Interviewer: The target is a BetI-type transcriptional repressor C-terminal domain-containing protein from Kibdelosporangium phytohabitans, possibly just one domain of it: MMVFAFRQLGESTGERIRRVPFRAPVLGTLRRVADELLPLDEQRAVEVRVYYAFAAKAATTPGFAEILIEQDRGFQEILRSVFQAAEEAGEMPPGRDHAALARMLSSVIDGVSLALLAQPRNTDIVAGLDAALALISSCGSGT

The starting design is a 72-residue minibinder: SSPEEEELRRAIEIARKALKRAREAEREGASEDERRKLRRDAAVAVQAAVFKLYQSGISLEEARRIIREEAS

Structure prediction before any mutation:
């Protein structure tokens, strides 16, 4: 069944993310987490294709949306946890909206993933992710 | 027993020691540079331990609670 296979995929992806090394600089962990989600090899490209095929079905099938919402909640918790640690480590100023930053980063990762599926050999697409991470890391006052 | 369990035990001990050193430096009035370094070391060690607990199947919320209790 498609739902069962998709849940198994989410658990496998989550396990890889949990094994990502966590060390200073803390914000460097975000790039390593993103690498586990991007279609950077054949296996991950298959996983990304399955994910977005399921997401497309969820747009017209309410029961599928609940599974995506659950996985999204889990991923947002991971990102917020990393941002909290970065703040405590002095890599980010206090007062940043971690929930908004987590939403922004996950949206960038989704866009980069979709672009890489269409153009798997276009390395410029990955540079966009690096630029976004640099902006997230340093953006505060912006003056 | 398992290598994963030994890594978890080590991560918790490192976090506990880092928190203790940071608190002692604050209490004893160490230099601002030293206090800042020790706070950073503690934050990194704590989050590494949190992720190791998370890898063992514990939620991130519960993992942070456990580490806070181990440090008090």

Where do they meet?

Designer: The binder's second and third helices lie against the target's loop around Phe22, the helix end at Arg18, and the helical stretch from Glu77 to Ala89. All structures and binding effects here are computed, and none is measured.

Interviewer: Each round tests a binder edit against the parent, the best design so far. I'm tempted to drop Ala48Gln. Would I miss a better binder?

Designer: No, predicted binding is about the same. Ala48, on the second helix, only grazes the target's Phe22. Glutamine rests against that residue and hydrogen bonds to its backbone, but the added contact brings no clear benefit, so the parent stays.

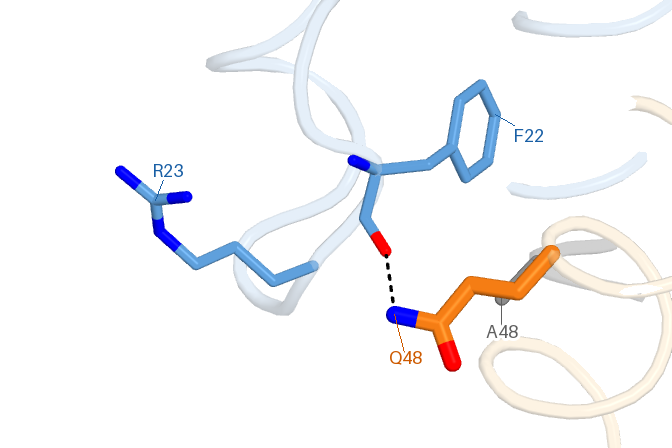
Ala48Gln near the target's Phe22 and Arg23, with the old side chain gray, the new one orange and target residues blue. The close-ups each come from a single predicted structure, whose polar contacts are dashed; the text goes by what most predictions agree on, which may be fewer bonds.

Interviewer: Does Gln47Met make the binder stick better?

Designer: No, it makes predicted binding worse. Gln47, on the same helix, touches the target's Phe22, Ser81 and Ala85 and hydrogen bonds to Ser81. With methionine the binder cannot be placed reliably, perhaps because the polar amide is gone.

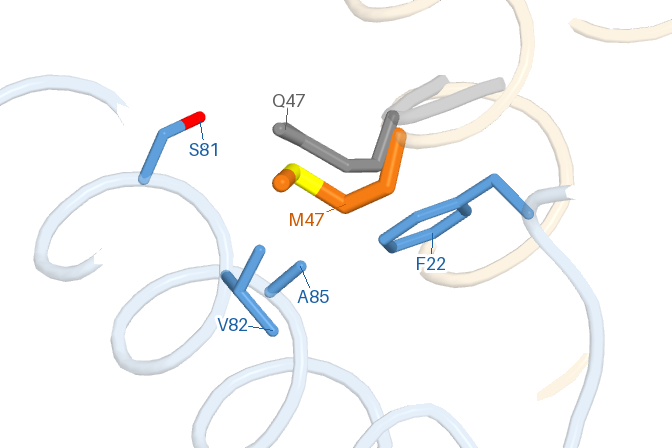
Gln47Met laid onto the parent's pose, with the target's Phe22, Ser81, Val82 and Ala85.

Interviewer: Briefly: Arg64His and binding?

Designer: Impairs it, in the prediction. Arg64 reaches from the third helix to form a salt bridge with the target's Glu88. Histidine is shorter and mostly uncharged, so it probably cannot replace that pairing, and the binding pose becomes uncertain.

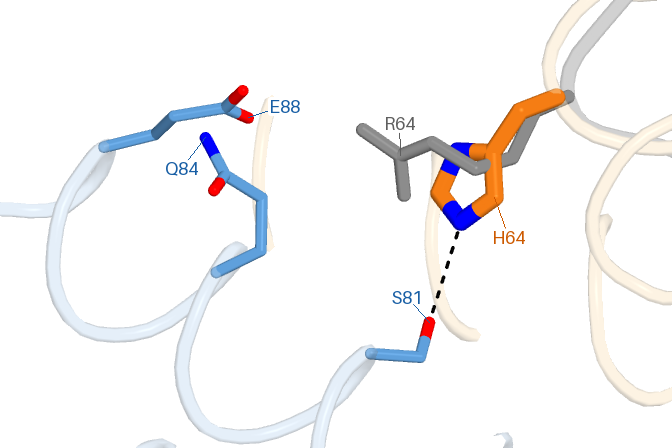
Arg64His with the target's Ser81, Gln84 and Glu88.

Interviewer: Would I lose a better binder by skipping Gln47Ala?

Designer: No, skip it; expected binding declines. Alanine has neither glutamine's amide for the target's Ser81 nor its reach toward Phe22 and Ala85. No dependable pose emerges to show which loss matters more.

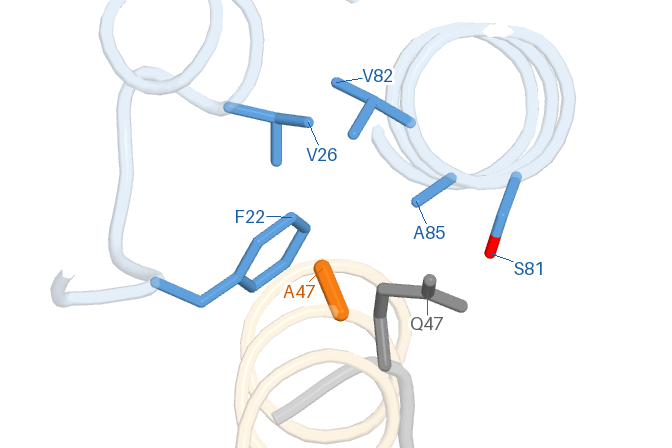
Gln47Ala laid onto the parent's pose, with the target's Phe22, Ser81 and Ala85.

Interviewer: What is your view of Ala43Phe? Does it help binding?

Designer: No, modelled binding gets worse. Ala43, on the second helix, sits against the target's Glu88 and Ala89. The variant has no trustworthy pose, and I suspect a ring is too big where the helices come so close.

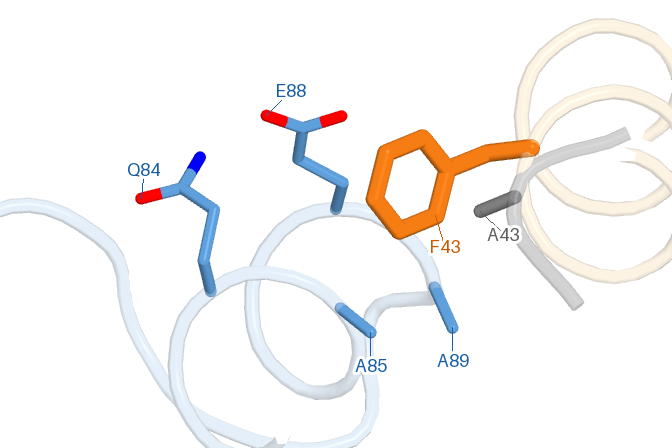
Ala43Phe with the target's Ala85, Glu88 and Ala89.

Interviewer: In short, Arg40Trp?

Designer: It weakens predicted binding. Arg40, a turn earlier, leans on Ala89 at the end of the target's helix. Tryptophan replaces a flexible, charged chain with a rigid ring that may fit this edge poorly, though the pose is too uncertain to tell.

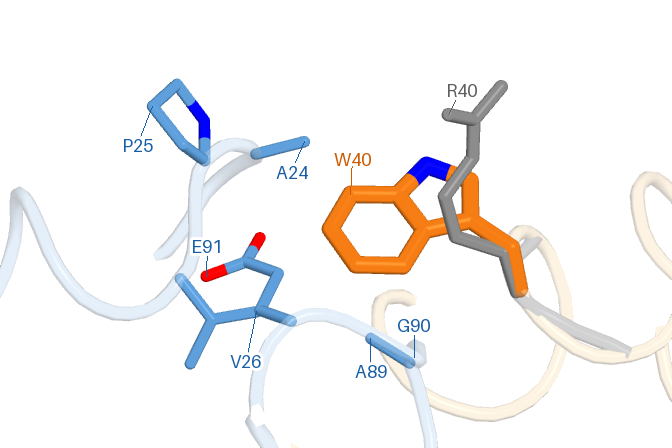
Arg40Trp laid onto the parent's pose, with the target's Ala24, Val26, Ala89 and Gly90.

Interviewer: If I leave out Gln47Leu, am I missing an improvement?

Designer: No, computed binding falls. Leucine might seem suited to the target's Phe22 and Ala85, but it branches earlier than glutamine and cannot hydrogen bond to Ser81. The binder finds no convincing placement, so hydrophobicity alone seems insufficient here.

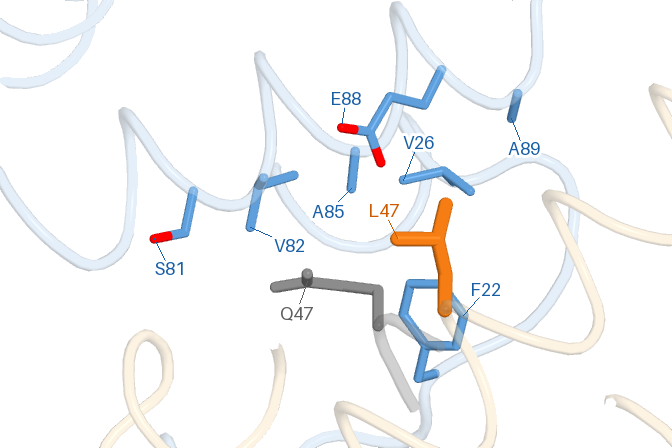
Gln47Leu with the target's Phe22, Ser81, Val82 and Ala85.

Interviewer: Does Phe51Trp give a firmer hold on the target?

Designer: Yes, predicted binding improves greatly. Phe51, on the second helix, lies against the target's Phe22 and Val82. Tryptophan keeps Phe22, trades Val82 for Thr29, and hydrogen bonds to the backbone of Val20. Its larger ring carries an NH that phenylalanine lacks, which probably suits a hydrophobic patch bordered by available backbone.

Nearby, the binder's Ala48 settles against Phe22, while Tyr54 and Gln55 gain backbone hydrogen bonds with the target's Arg18 and Val20, respectively. Packing between Val44 and the target's Arg23 is lost, as is that between Gln55 and Arg18. This design becomes the parent.

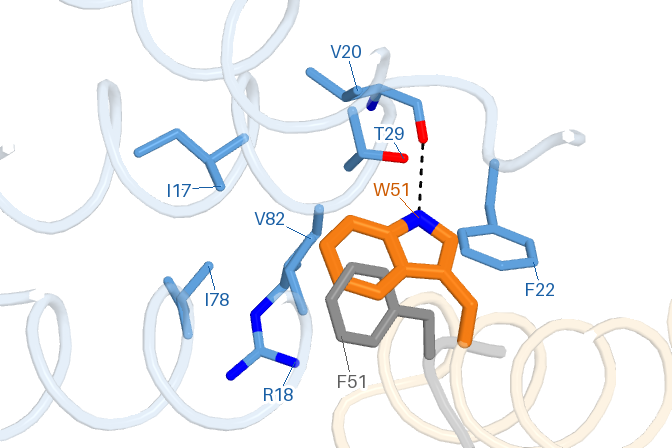
Phe51Trp with the target's Val20, Phe22, Thr29 and Val82.

Interviewer: Briefly: Arg39His and binding?

Designer: No real effect is predicted. Either residue at this second-helix position only brushes the target's Glu88, so the side chain probably matters little. The neighboring Arg40 gains contact with the target's Gly90, but the parent stays.

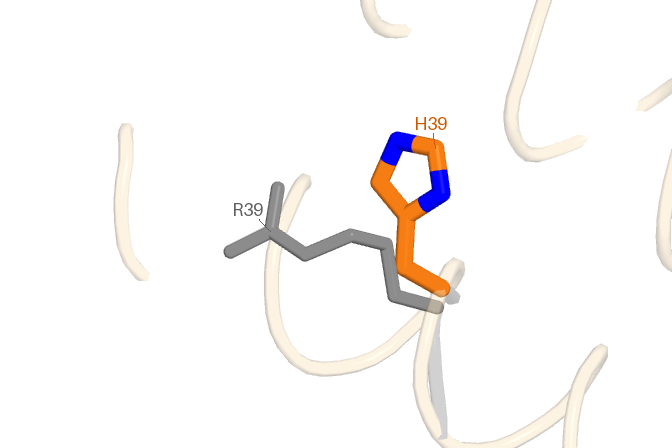
Arg39His, with no target residue close enough to be drawn.

Interviewer: I'm tempted to drop Ala48Trp. Would that cost me a better binder?

Designer: No, drop it; predicted binding declines sharply. Tryptophan meets the target's Phe22 just as alanine does, with no new partner. On the third helix, Leu60 loses the target's Ser81 and Glu61 moves away from Glu77, suggesting that the extra bulk shifts the binder.

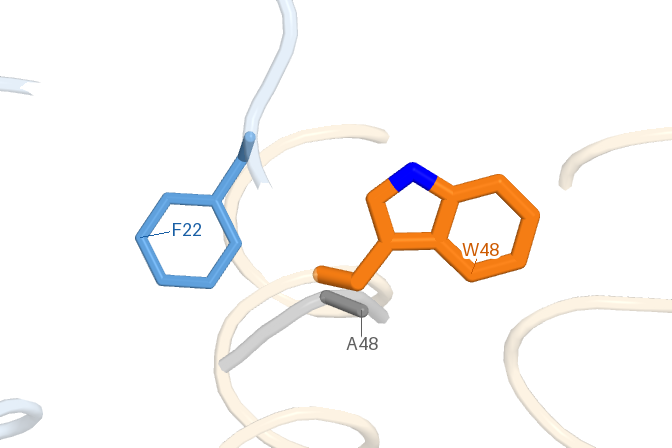
Ala48Trp with the target's Phe22.

Interviewer: Would Ala43Pro make it stick better?

Designer: No, it makes modelled binding much worse. Proline still touches the target's Glu88 and Ala89, and the binder's Trp51 and Gln55 even gain packing with Ile78 and Arg18, respectively. Those contacts don't explain the decline. Proline lacks the backbone NH a helix needs, so strain is a plausible cause.

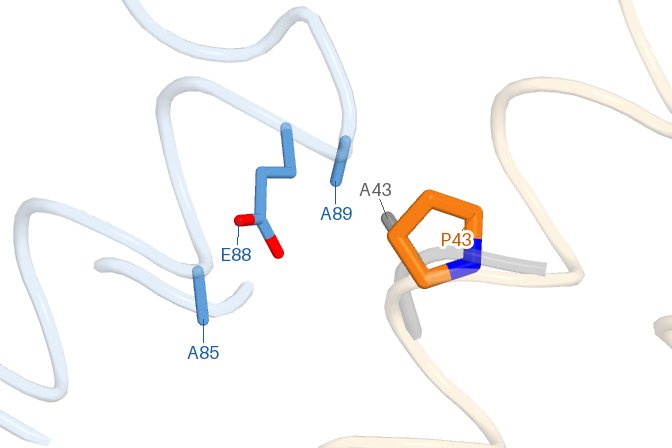
Ala43Pro with the target's Ala85, Glu88 and Ala89.

Interviewer: Your short answer on Trp51His?

Designer: It badly impairs predicted binding. Tryptophan bonds to the target's Val20 backbone while covering Phe22 and Thr29; with histidine, no reliable pose remains. Histidine also has a ring NH, so the position apparently needs tryptophan's size and hydrophobic surface too.

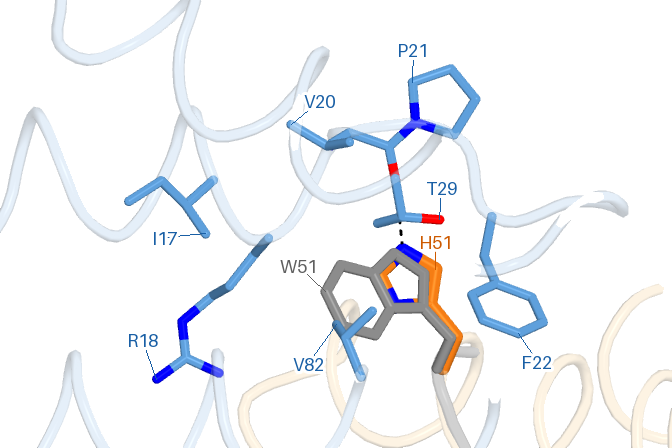
Trp51His with the target's Val20, Phe22 and Thr29.

Interviewer: Could I set aside Ala43Val without missing a gain?

Designer: You could; expected binding drops steeply. Valine keeps the target's Glu88 and Ala89 as neighbors, but contacts elsewhere rearrange. The binder's Trp51 and Gln55 gain packing with Ile78 and Arg18, while Ala48 loses Phe22, Tyr54 loses its backbone bond with Arg18, and Glu61 moves from Glu77. Even a small branched side chain may disturb the fit.

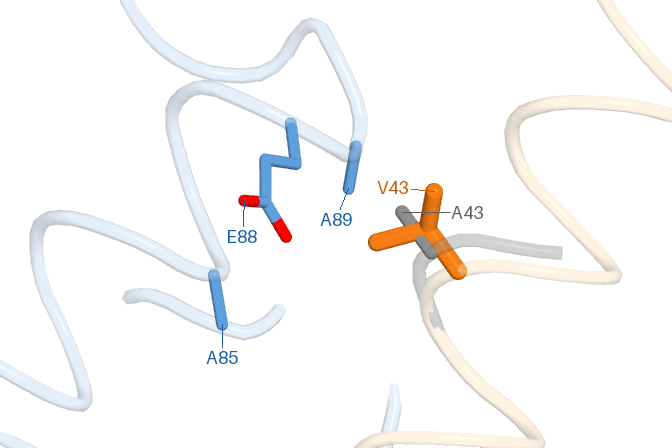
Ala43Val with the target's Ala85, Glu88 and Ala89.

Interviewer: And does Ala43Ile improve binding?

Designer: No, computed binding is far worse. Alanine's fit against the target's Glu88 and Ala89 gives way to an unresolved pose. Phenylalanine, proline, valine and isoleucine are all larger than alanine, so lack of room is a reasonable common explanation.

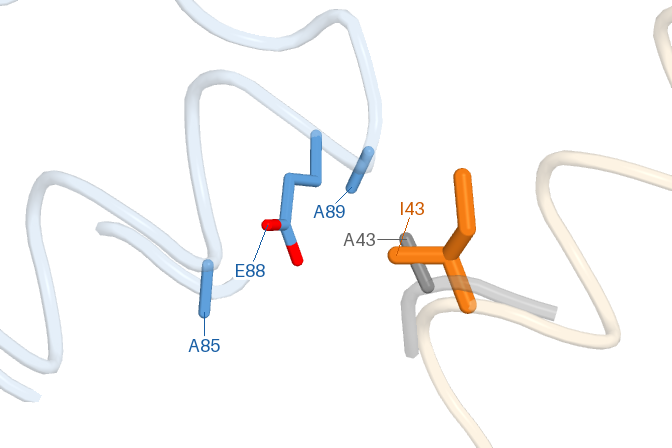
Ala43Ile with the target's Ala85, Glu88 and Ala89.

Interviewer: Briefly: Arg40Val?

Designer: Impairs binding severely, by the prediction. In this parent, Arg40 both touches the target's Ala89 and hydrogen bonds to its backbone. Valine is short and nonpolar, and leaves the placement in doubt. Together with the tryptophan result, that suggests a long, flexible, polar chain suits this helix end.

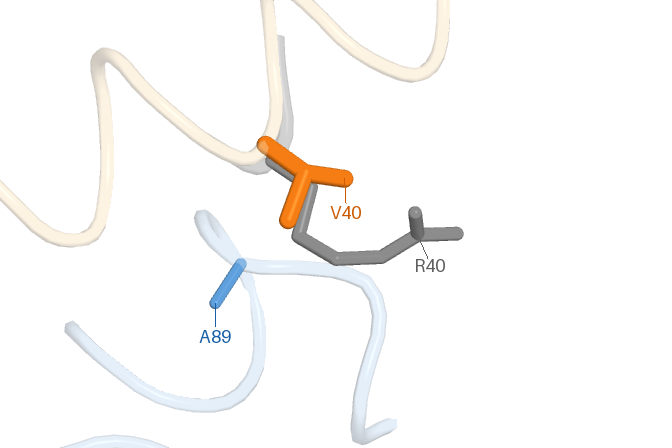
Arg40Val with the target's Ala89.

Interviewer: Suppose I drop Glu61Lys. Would I miss a better binder?

Designer: Yes, keep it; it is predicted to bind better. Glu61, on the third helix, has a backbone hydrogen bond with the target's Glu77, but also puts two negative charges close together. Lysine makes no lasting target contact, so the gain probably comes from relieving repulsion.

The second helix adjusts too. Arg40 gains the target's Gly90, Val44 moves from Ala24 to Phe22, and Gln47 gains Val26 while losing its hydrogen bond to Ser81. The new parent carries both Trp51 and Lys61.

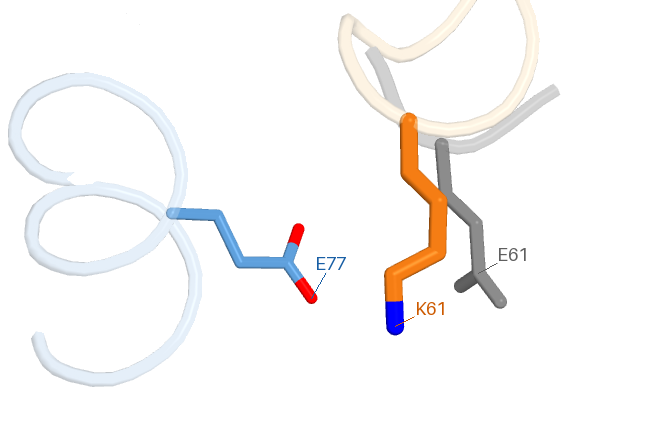
Glu61Lys with the target's Glu77.

Interviewer: On this parent, does Gln47Met help the binder stick?

Designer: No, predicted binding is worse again. Methionine keeps the target's Phe22 and Ala85 but exchanges Val26 for Val82. The binder's Arg64 gains a hydrogen bond to the backbone of Ser81, while Val44 loses Phe22 and Ile58 loses a backbone bond with Arg18. Since Gln47 no longer bonds to Ser81 in this parent, that bond cannot be the whole reason glutamine is favored.

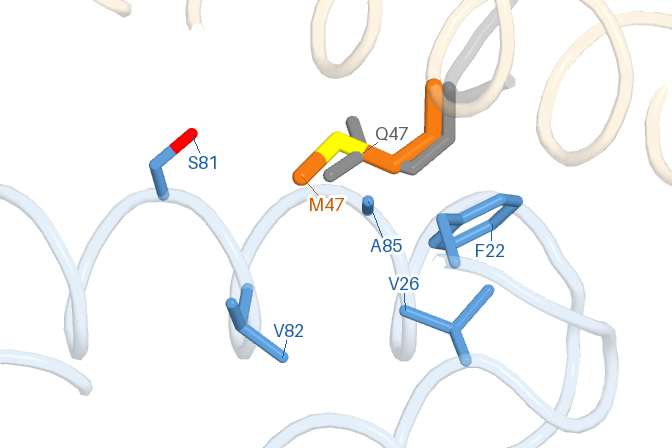
Gln47Met with the target's Phe22, Val26, Val82 and Ala85.

Interviewer: Gln47Ala on this parent?

Designer: It greatly weakens modelled binding. Glutamine spans the target's Phe22, Val26 and Ala85, while alanine gives no credible pose and probably leaves a gap. Taken with methionine and leucine, this suggests that glutamine's length, shape and polarity matter together.

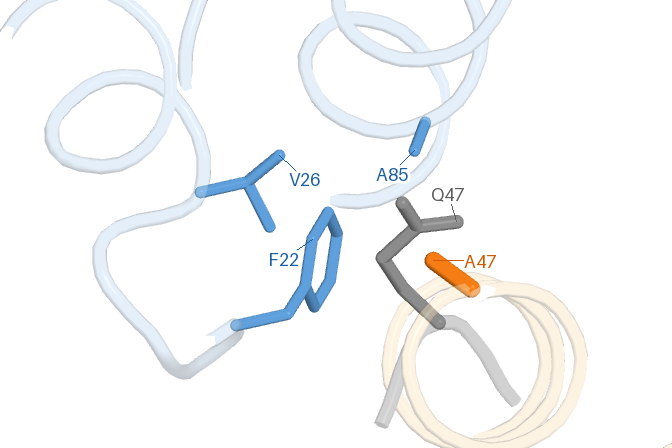
Gln47Ala with the target's Phe22, Val26 and Ala85.

Interviewer: Would passing over Ala48Gln on this parent mean missing a better binder?

Designer: No, predicted binding falls a long way. Glutamine touches the target's Phe22, as alanine does, but without the backbone bond it makes in the starting design. Arg40 loses the target's Gly90, Val44 returns from Phe22 to Ala24, and Gln47 gives up Val26 and regains its Ser81 bond. That reverses the adjustments seen with Lys61, so an edit that is neutral at the start seems to crowd the altered interface.

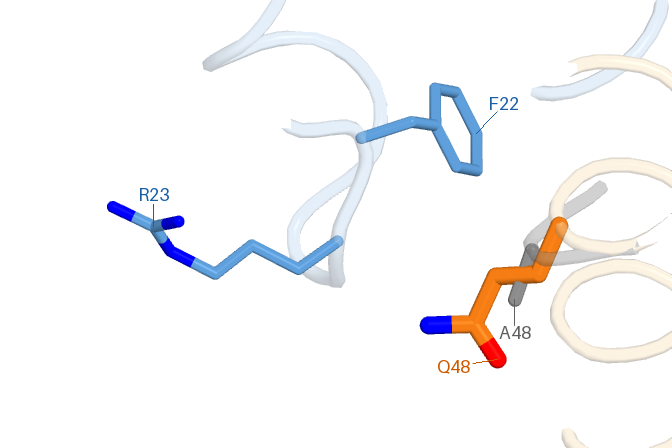
Ala48Gln with the target's Phe22 and Arg23.

Interviewer: Which design comes out best?

Designer: The one carrying Phe51Trp and Glu61Lys. It has a confidently modelled interface and is predicted to bind far better than the start: SSPEEEELRRAIEIARKALKRAREAEREGASEDERRKLRRDAAVAVQAAVWKLYQSGISLKEARRIIREEAS

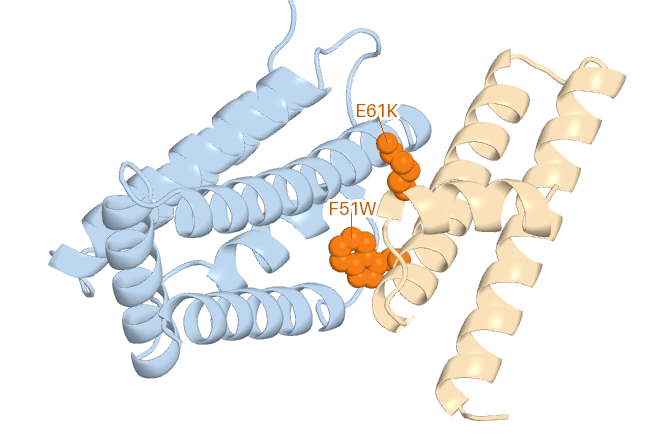
The final complex, with the target pale blue, the binder pale orange, and the changed side chains, Trp51 and Lys61, as orange spheres.

Interviewer: So what does this target want from a binder?

Designer: The predictions favor a large aromatic side chain with a hydrogen bond donor at binder position 51, where tryptophan packs with the target's Val20, Phe22 and Thr29 and bonds to Val20's backbone. Around it, they favor glutamine at 47, alanine in the close approaches at 43 and 48, arginine at 40 beside the target's Ala89, and arginine at 64 to pair with Glu88. At 61, near the target's Glu77, lysine is preferred to glutamate.

The binder's Tyr54, Gln55 and Ile58 add backbone hydrogen bonds around the target's Arg18 and Val20, and Val44 and Leu60 add packing, though none of these is tested by an edit. Position 39 tolerates histidine. The predictions argue against bulk at 43 or 48, proline at 43, nonpolar replacements at 40 or 47, histidine at 51 or 64, and a negative charge facing Glu77.